Variants of a minibinder against a Streptomyces DUF4232 domain-containing protein

The target sequence, from a Streptomyces DUF4232 domain-containing protein: MTPDASPSVPLQPQRGCPPSGVRFGTGPVSAAMGLRAMTLTVTNCSAEPYELKGYPSVTVLDEAGAPLEAVRTAEGTDEVSMAPEDPGPEPLTLAPGETAGAGLYWRMAVEKGTFLRVAPREGDDVTTVRAEDYLDIGPENVLGTTAWTRTP

The starting design, a helical minibinder of 80 residues: HHYSEKDVIFLIKFLSTIILNVKEFLEGPGSRASEAYRQYLINKAKEAEKKMKKVKKDFPEIMEIMLKIVEILLKILKSQ

The two are predicted to dock like this:
Amino acid sequence: MTPDASPSVPLQPQRGCPPSGVRFGTGPVSAAMGLRAMTLTVTNCSAEPYELKGYPSVTVLDEAGAPLEAVRTAEGTDEVSMAPEDPGPEPLTLAPGETAGAGLYWRMAVEKGTFLRVAPREGDDVTTVRAEDYLDIGPENVLGTTAWTRTP
Amino acid sequence: HHYSEKDVIFLIKFLSTIILNVKEFLEGPGSRASEAYRQYLINKAKEAEKKMKKVKKDFPEIMEIMLKIVEILLKILKSQ
Repeated sequence: MTPDASPSVPLQPQRGCPPSGVRFGTGPVSAAMGLRAMTLTVTNCSAEPYELKGYPSVTVLDEAGAPLEAVRTAEGTDEVSMAPEDPGPEPLTLAPGETAGAGLYWRMAVEKGTFLRVAPREGDDVTTVRAEDYLDIGPENVLGTTAWTRTP
Repeated sequence: HHYSEKDVIFLIKFLSTIILNVKEFLEGPGSRASEAYRQYLINKAKEAEKKMKKVKKDFPEIMEIMLKIVEILLKILKSQ
């Protein structure tokens, strides 16, 4: 195995799927009348079924990776004016390769979120994902979340 | 009872946010959703006004200027 480019073949890190069994992503930000929307996705990249229920854990981070401390994340969208209703959580099981999404909603403001610190639910191990578009959010703004739903 | 420069900085950001939202509202189409947006902006401007009046005792010159800006924004929004 290896007198070539990897002679003392290092232990190959697991490619692709993290030890948690899931990988996160985001969609683009959509906008209308001061309302912003973004989808947070979670994909089961493991070989086993993955059980989801409830709401994502999300913290908005600036370009330096520091939390926007005054931004609070809420379960549901009731605190975000004119956001769509959150239907509430349903248990779901992701087969290998399946994806679930949660909606993120906020009102436009003047500060900038660049990364999201995310977990499938509060208390799970967190990871950091770069948002596809930055979040124009700021002090005392609320980030509303929907419950996880299966992505078709 | 005493406010600080941090409170002034917060209100500057809050006013800046309202101004940006009013700009977006004025550039947008008229609709029922626009009416809800207009009312939301009026409420936020009134909230800013209340906070500025409280802070004005400690920072009278800048709060007076910012209150005049809020009055203009309210006039614009209410005339729509």

The site lay mostly on target loops. Binder helix 1 ran past target P139, E111, A109 and M108, while helix 3 set two tyrosines against target M33, S81, M82 and R107. Binder K13 and K51 formed salt bridges with target E111 and E140, respectively. Every structure and effect described here was computed, not measured.

The first step was F10L/L20I/Y37F. Binder F10 had rested on target P139 and E140, L20 on target M108, and Y37 on target M33 and M82. The predicted outcome was a large loss of binding, and the starting design was kept. The variant could not be placed reliably on the target. Each mutation looked conservative, but with three made together the cost could not be assigned to any one.

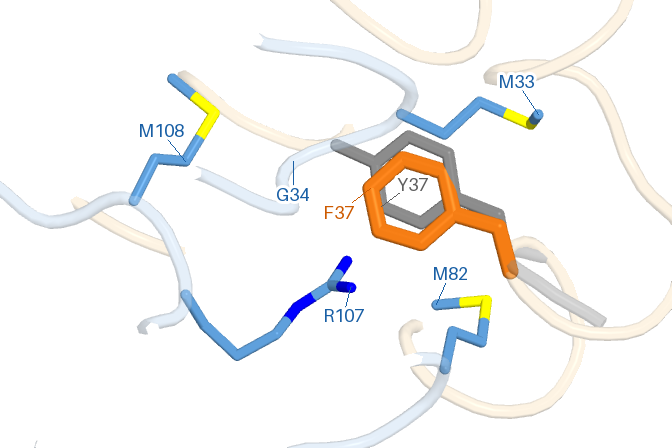
Y37F, with the variant laid onto the earlier pose, showing the old side chain in gray, the new one in orange, and target M33, G34, M82, R107 and M108 in blue. The close-ups each come from a single predicted structure, whose polar contacts are dashed; the description keeps to bonds found in a majority of the models.

Next, T17Y replaced a binder threonine that lay against target A109. Predicted binding moved downward, and the mutation was dropped. The new complex was too uncertain to inspect, but a tyrosine ring may have been too large for a position so near the target loop.

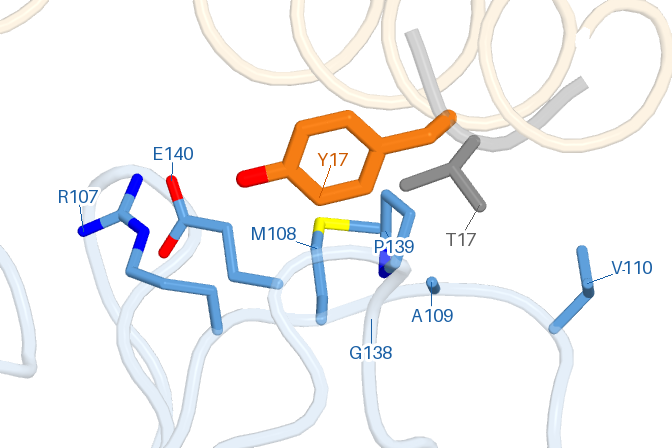
T17Y beside target R107 to V110 and G138 to E140.

In F10R/T17A/A36E, binder F10 had touched target P139 and E140, T17 had met target A109, and A36 had only grazed target M82. Relative to the best design so far, the set weakened the modelled association and was discarded. No dependable placement emerged. Putting charges beside a proline and a methionine could have been costly, although the mutations were not separated.

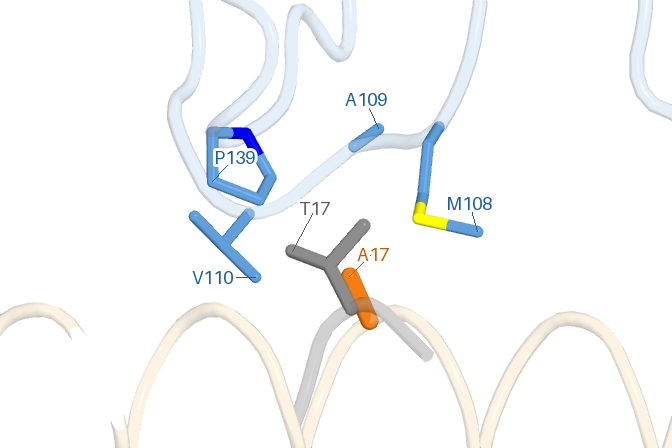
T17A with target M108, A109, V110 and P139.

L20E changed the binder leucine that sat on target M108. The predicted binding outlook was strongly negative, so leucine stayed. The variant had no clear position on the target. A carboxylate is expensive to remove from water, and a neighbouring methionine would probably have offered little in return.

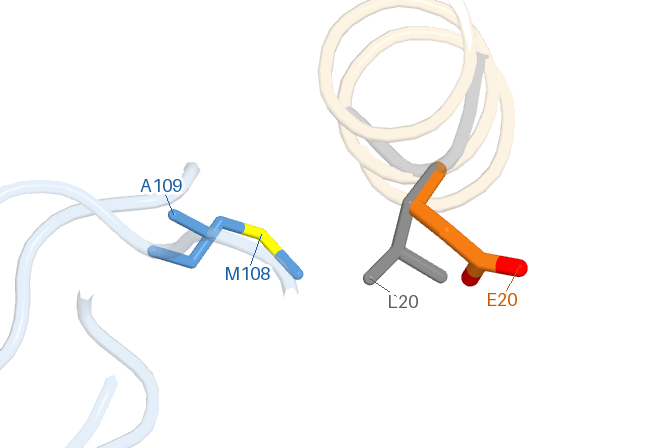
L20E, laid onto the earlier pose, near target M108 and A109.

N21L altered another binder residue in contact with target M108. Following this mutation, computed binding was greatly reduced, and the starting design remained the best so far. No trustworthy complex was obtained. Leucine might seem a natural partner for methionine, but the result suggested a need for the asparagine amide, which can hydrogen bond to a loop's backbone.

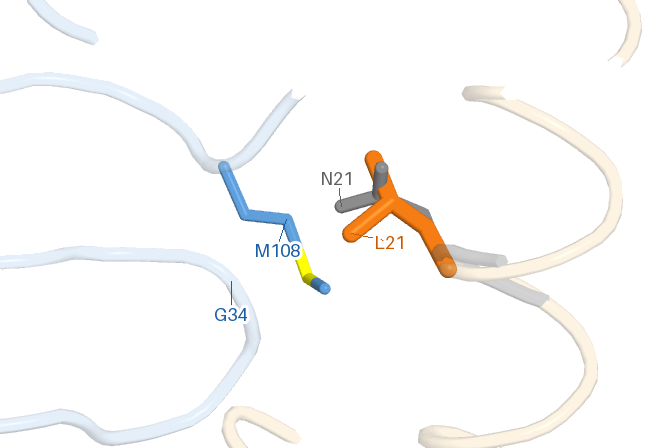
N21L, laid onto the earlier pose, near target G34 and M108.

The next step was S16L/T17S/E61K. Binder S16 had brushed target V110, T17 had lain against target A109, and E61, on helix 4, had made no lasting target contact. The outcome was a predicted gain in binding, and all three mutations were carried forward. Binder S17 now met target A109 and P139, L16 still only brushed target V110, and K61 stayed out of the interface. Elsewhere, binder F14 gained target P139 and L20 loosened from target M108. Binder E24 gained target M108 but lost a hydrogen bond to the target G34 backbone and a salt bridge to target R36. The smaller serine may have let helix 1 settle differently, though its share was not isolated.

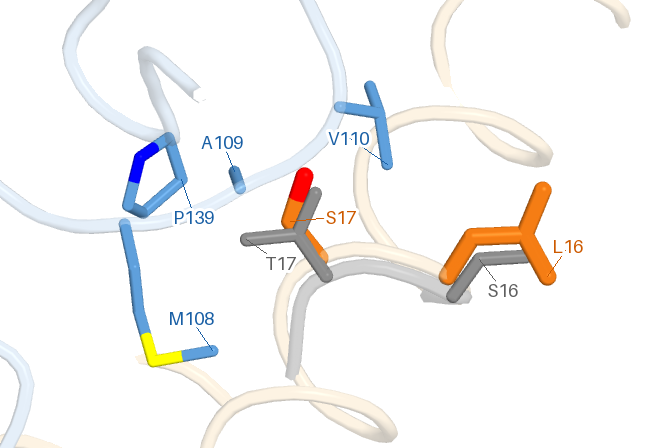
T17S and S16L with target M108, A109, V110 and P139.

K13I/E24N/G30F followed. Binder K13 had formed a salt bridge with target E111, E24 had rested on target M108, and G30 had skimmed target M33. The direction of predicted binding was steeply downward, and the set was dropped. The binder could not be positioned with confidence. Loss of the salt bridge was one plausible cause.

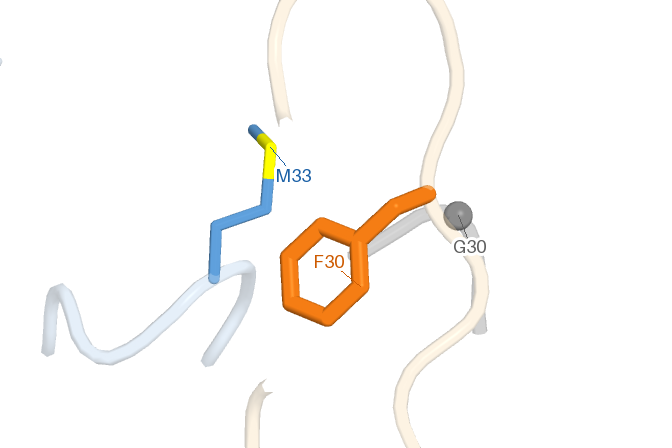
G30F, laid onto the earlier pose, next to target M33.

Y37I replaced the binder ring that covered target M33, G34 and M82. Compared with the best design so far, it greatly weakened the predicted association and was not kept. Of those partners, I37 reached only M82. Binder N21 gained a hydrogen bond to target R107, and E24 gained contact with target M33 and a hydrogen bond to the target G34 backbone, but these did not compensate. A short, branched side chain probably could not span the two methionines.

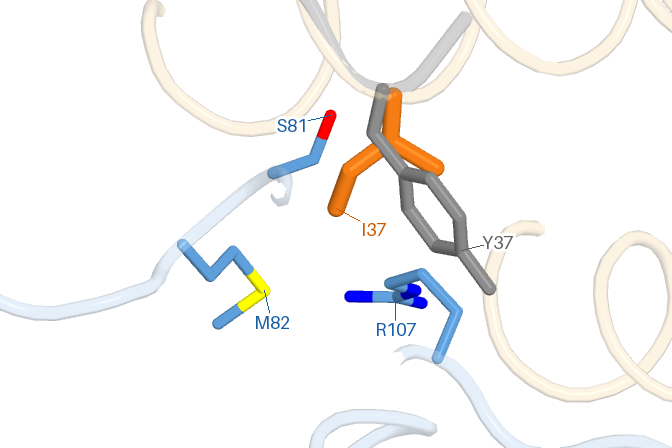
Y37I, with the old binder laid onto the new pose, near target S81, M82 and R107.

Y40F changed a binder tyrosine that touched target S81, M82, R107 and E140 and hydrogen bonded to that glutamate. The computed outlook for binding was negative, and tyrosine was retained. F40 kept only target S81 and R107. Binder S17 gained a hydrogen bond to the target V110 backbone, but F14 left target P139, and binder E47 came near the like-charged target E140. The hydroxyl may have helped to seat helix 3.

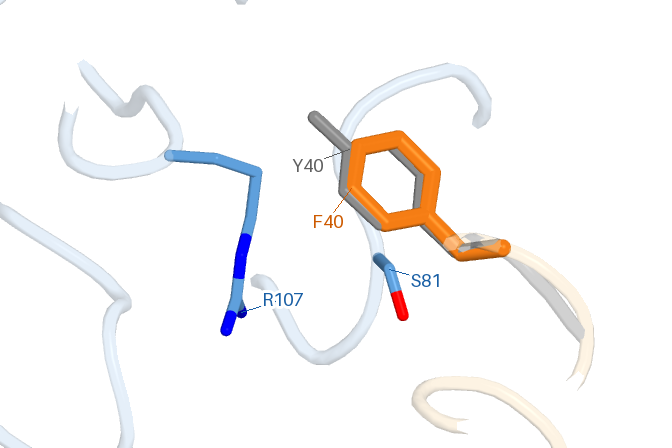
Y40F, with the old binder laid onto the new pose, beside target S81 and R107.

Before L20I/S34L/Y37R, binder L20 had lightly touched target M108 to V110, S34 had grazed target M33, and Y37 had covered target M33, G34 and M82. After these mutations, predicted binding was sharply reduced, and none was kept. There was no reliable complex to examine. Arginine would seem a poor substitute for a ring between methionines, but the other mutations could also have contributed.

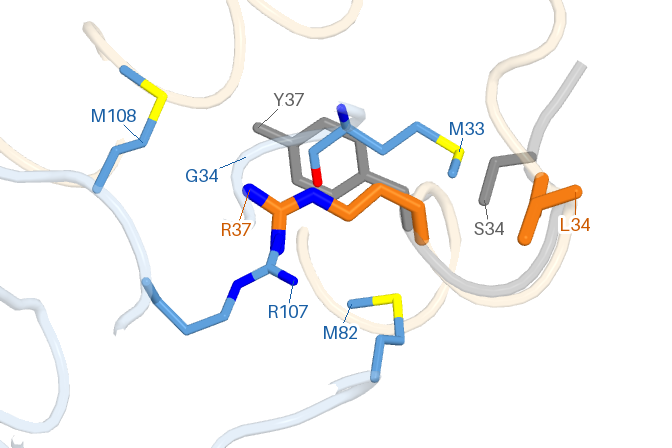
Y37R and S34L, laid onto the earlier pose, with target M33, G34, M82, R107 and M108.

In L16F/Y37H/K44T, binder L16 had just reached target V110, Y37 had lain across target M33, G34 and M82, and K44 had formed a salt bridge with target E140. The result was a large predicted loss of binding, and the variant was set aside. Its placement was uncertain, leaving the smaller, more polar histidine and the missing lysine charge as possible explanations only.

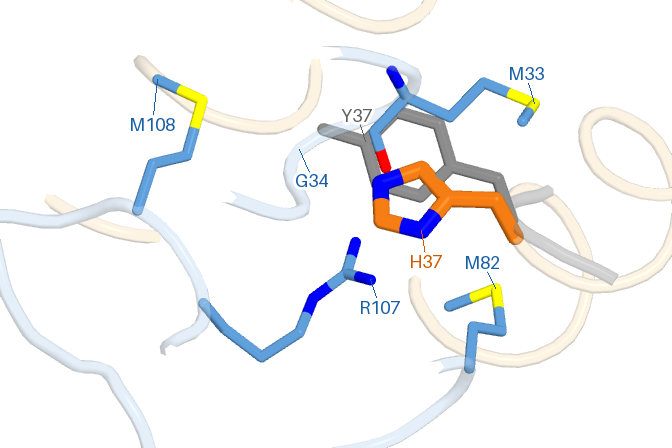
Y37H, laid onto the earlier pose, with target M33, G34, M82, R107 and M108.

F14I exchanged a binder phenylalanine that leaned on target P139. Predicted binding moved upward, and this variant became the best design so far. I14 lay against target E140, while binder F10 gained target A70 and S17 hydrogen bonded to the target V110 backbone. The smaller side chain may have allowed its neighbours on helix 1 to fit more closely.

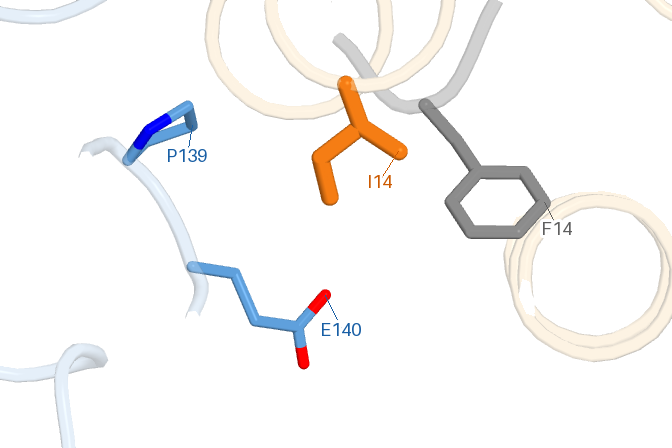
F14I with target P139 and E140.

K13V changed the binder lysine that ran along target V110 and P139 and paired with target E111. Against the best design so far, it weakened the modelled association severely, so lysine stayed. No convincing arrangement was found. Valine lacks both the reach and the positive charge of lysine, and either might have mattered.

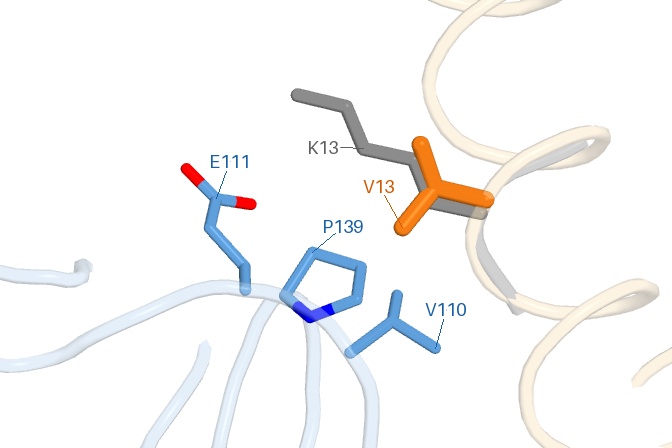
K13V, laid onto the earlier pose, with target V110, E111 and P139.

In G28D/G30E/K61E, binder G28 and K61 had no persistent target partner, and G30 had skimmed target M33. The predicted binding outlook was positive, and the set was carried forward, returning position 61 to its starting glutamate. E30 now rested on target M33, D28 grazed it, and E61 remained outside the interface. Binder A36 also gained contact with target M82, and Y37 with target G34. The glutamate's methylene groups may have given the methionine a surface that glycine could not, and replacing glycines may have steadied the backbone, but no mutation was tested alone.

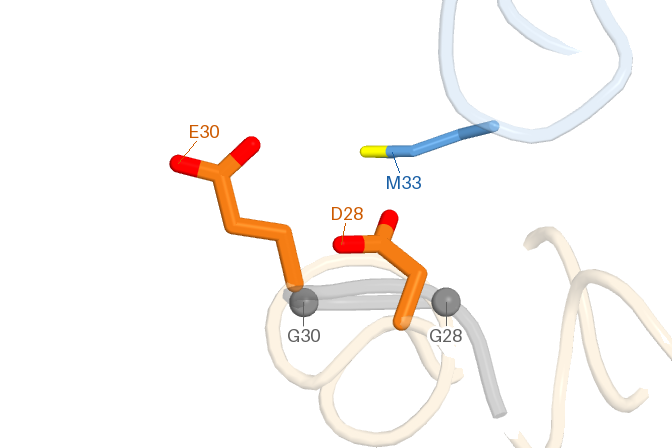
G30E and G28D beside target M33.

L16I/S17D/A36M came next. Binder L16 had sat on target V110, S17 had touched target A109 and hydrogen bonded to the target V110 backbone, and A36 had met target M82. Following the mutations, computed binding was greatly reduced, and they were discarded. I16 and M36 kept the same partners. D17 touched target A109 and V110 without the hydrogen bond, and binder Y37 lost target R107. An unpaired carboxylate against the loop was a plausible, unproven cause.

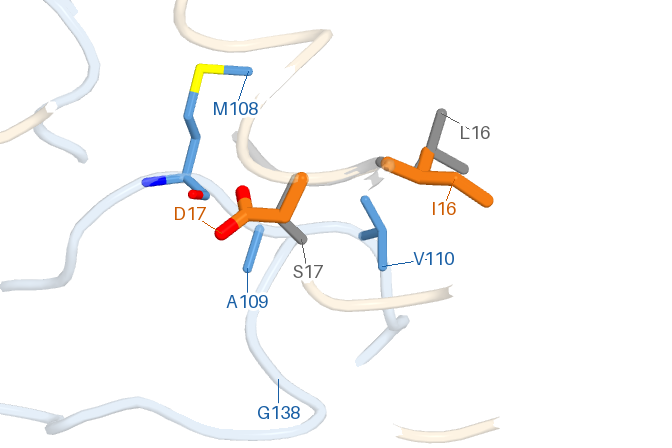
S17D and L16I with target M108, A109, V110 and G138.

In F10W/Y37W/K51H, binder F10 had touched target A70, P139 and E140, Y37 had covered target M33, G34, M82 and R107, and K51 had paired with target E140. The predicted outcome was a large loss of binding, and the set was not kept. Both tryptophans retained the old partners, but H51 made no steady contact. Binder S17 lost its hydrogen bond, and A36 left target M82. The missing salt bridge, crowding by the larger rings, or both could have been responsible.

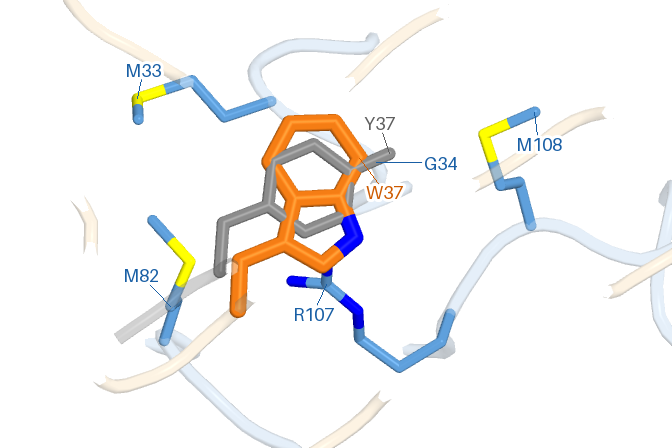
Y37W with target M33, G34, M82, R107 and M108.

The best design overall differed from the start by F14I/S16L/T17S/G28D/G30E. It had a confidently modelled interface and was predicted to bind far better than the start.

Its sequence: HHYSEKDVIFLIKILLSIILNVKEFLEDPESRASEAYRQYLINKAKEAEKKMKKVKKDFPEIMEIMLKIVEILLKILKSQ

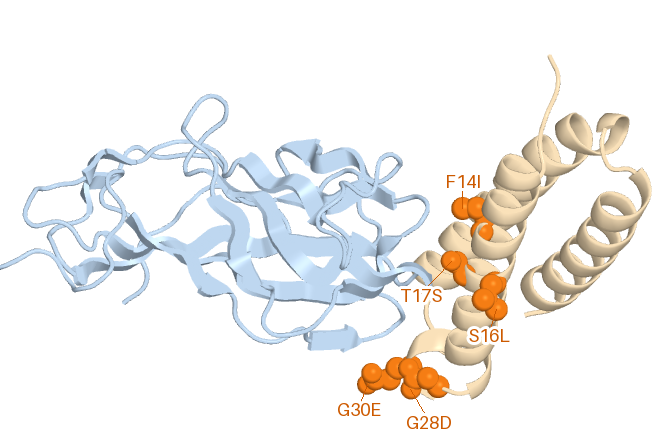
The whole final complex, with the target in pale blue, the binder in pale orange, and side chains that differ from the start as orange spheres.

On binder helix 1, the predictions favored hydrophobic residues of moderate size, F10 and I14, over target P139 and E140, with isoleucine preferred to phenylalanine at 14. They favored the long, positive K13 beside target E111, and the compact polar residues S17 and N21, which hydrogen bonded to the backbones of target V110 and M108. Binder L16 and E24 lay against those same two target residues.

On binder helix 3, they favored Y37 across target M33 and M82, and Y40 against target S81 and R107. The best design also placed a small A36 on target M82, K51 by target E140, and E30, from helix 2, on target M33. The evidence for these three, as for F10, L16 and the choice of serine at 17, came only from combined mutations.

The predictions argued against a bulky ring at binder position 17, an acid at 20, leucine at 21, a short uncharged residue at 13, and loss of the hydroxyl at 40. Every variant that replaced Y37 was predicted to bind far worse, although only isoleucine was tested alone. Overall, they favored a binder that covered the target's methionines and proline, met its glutamates with lysines, and offered small hydrogen-bonding side chains to its exposed backbone.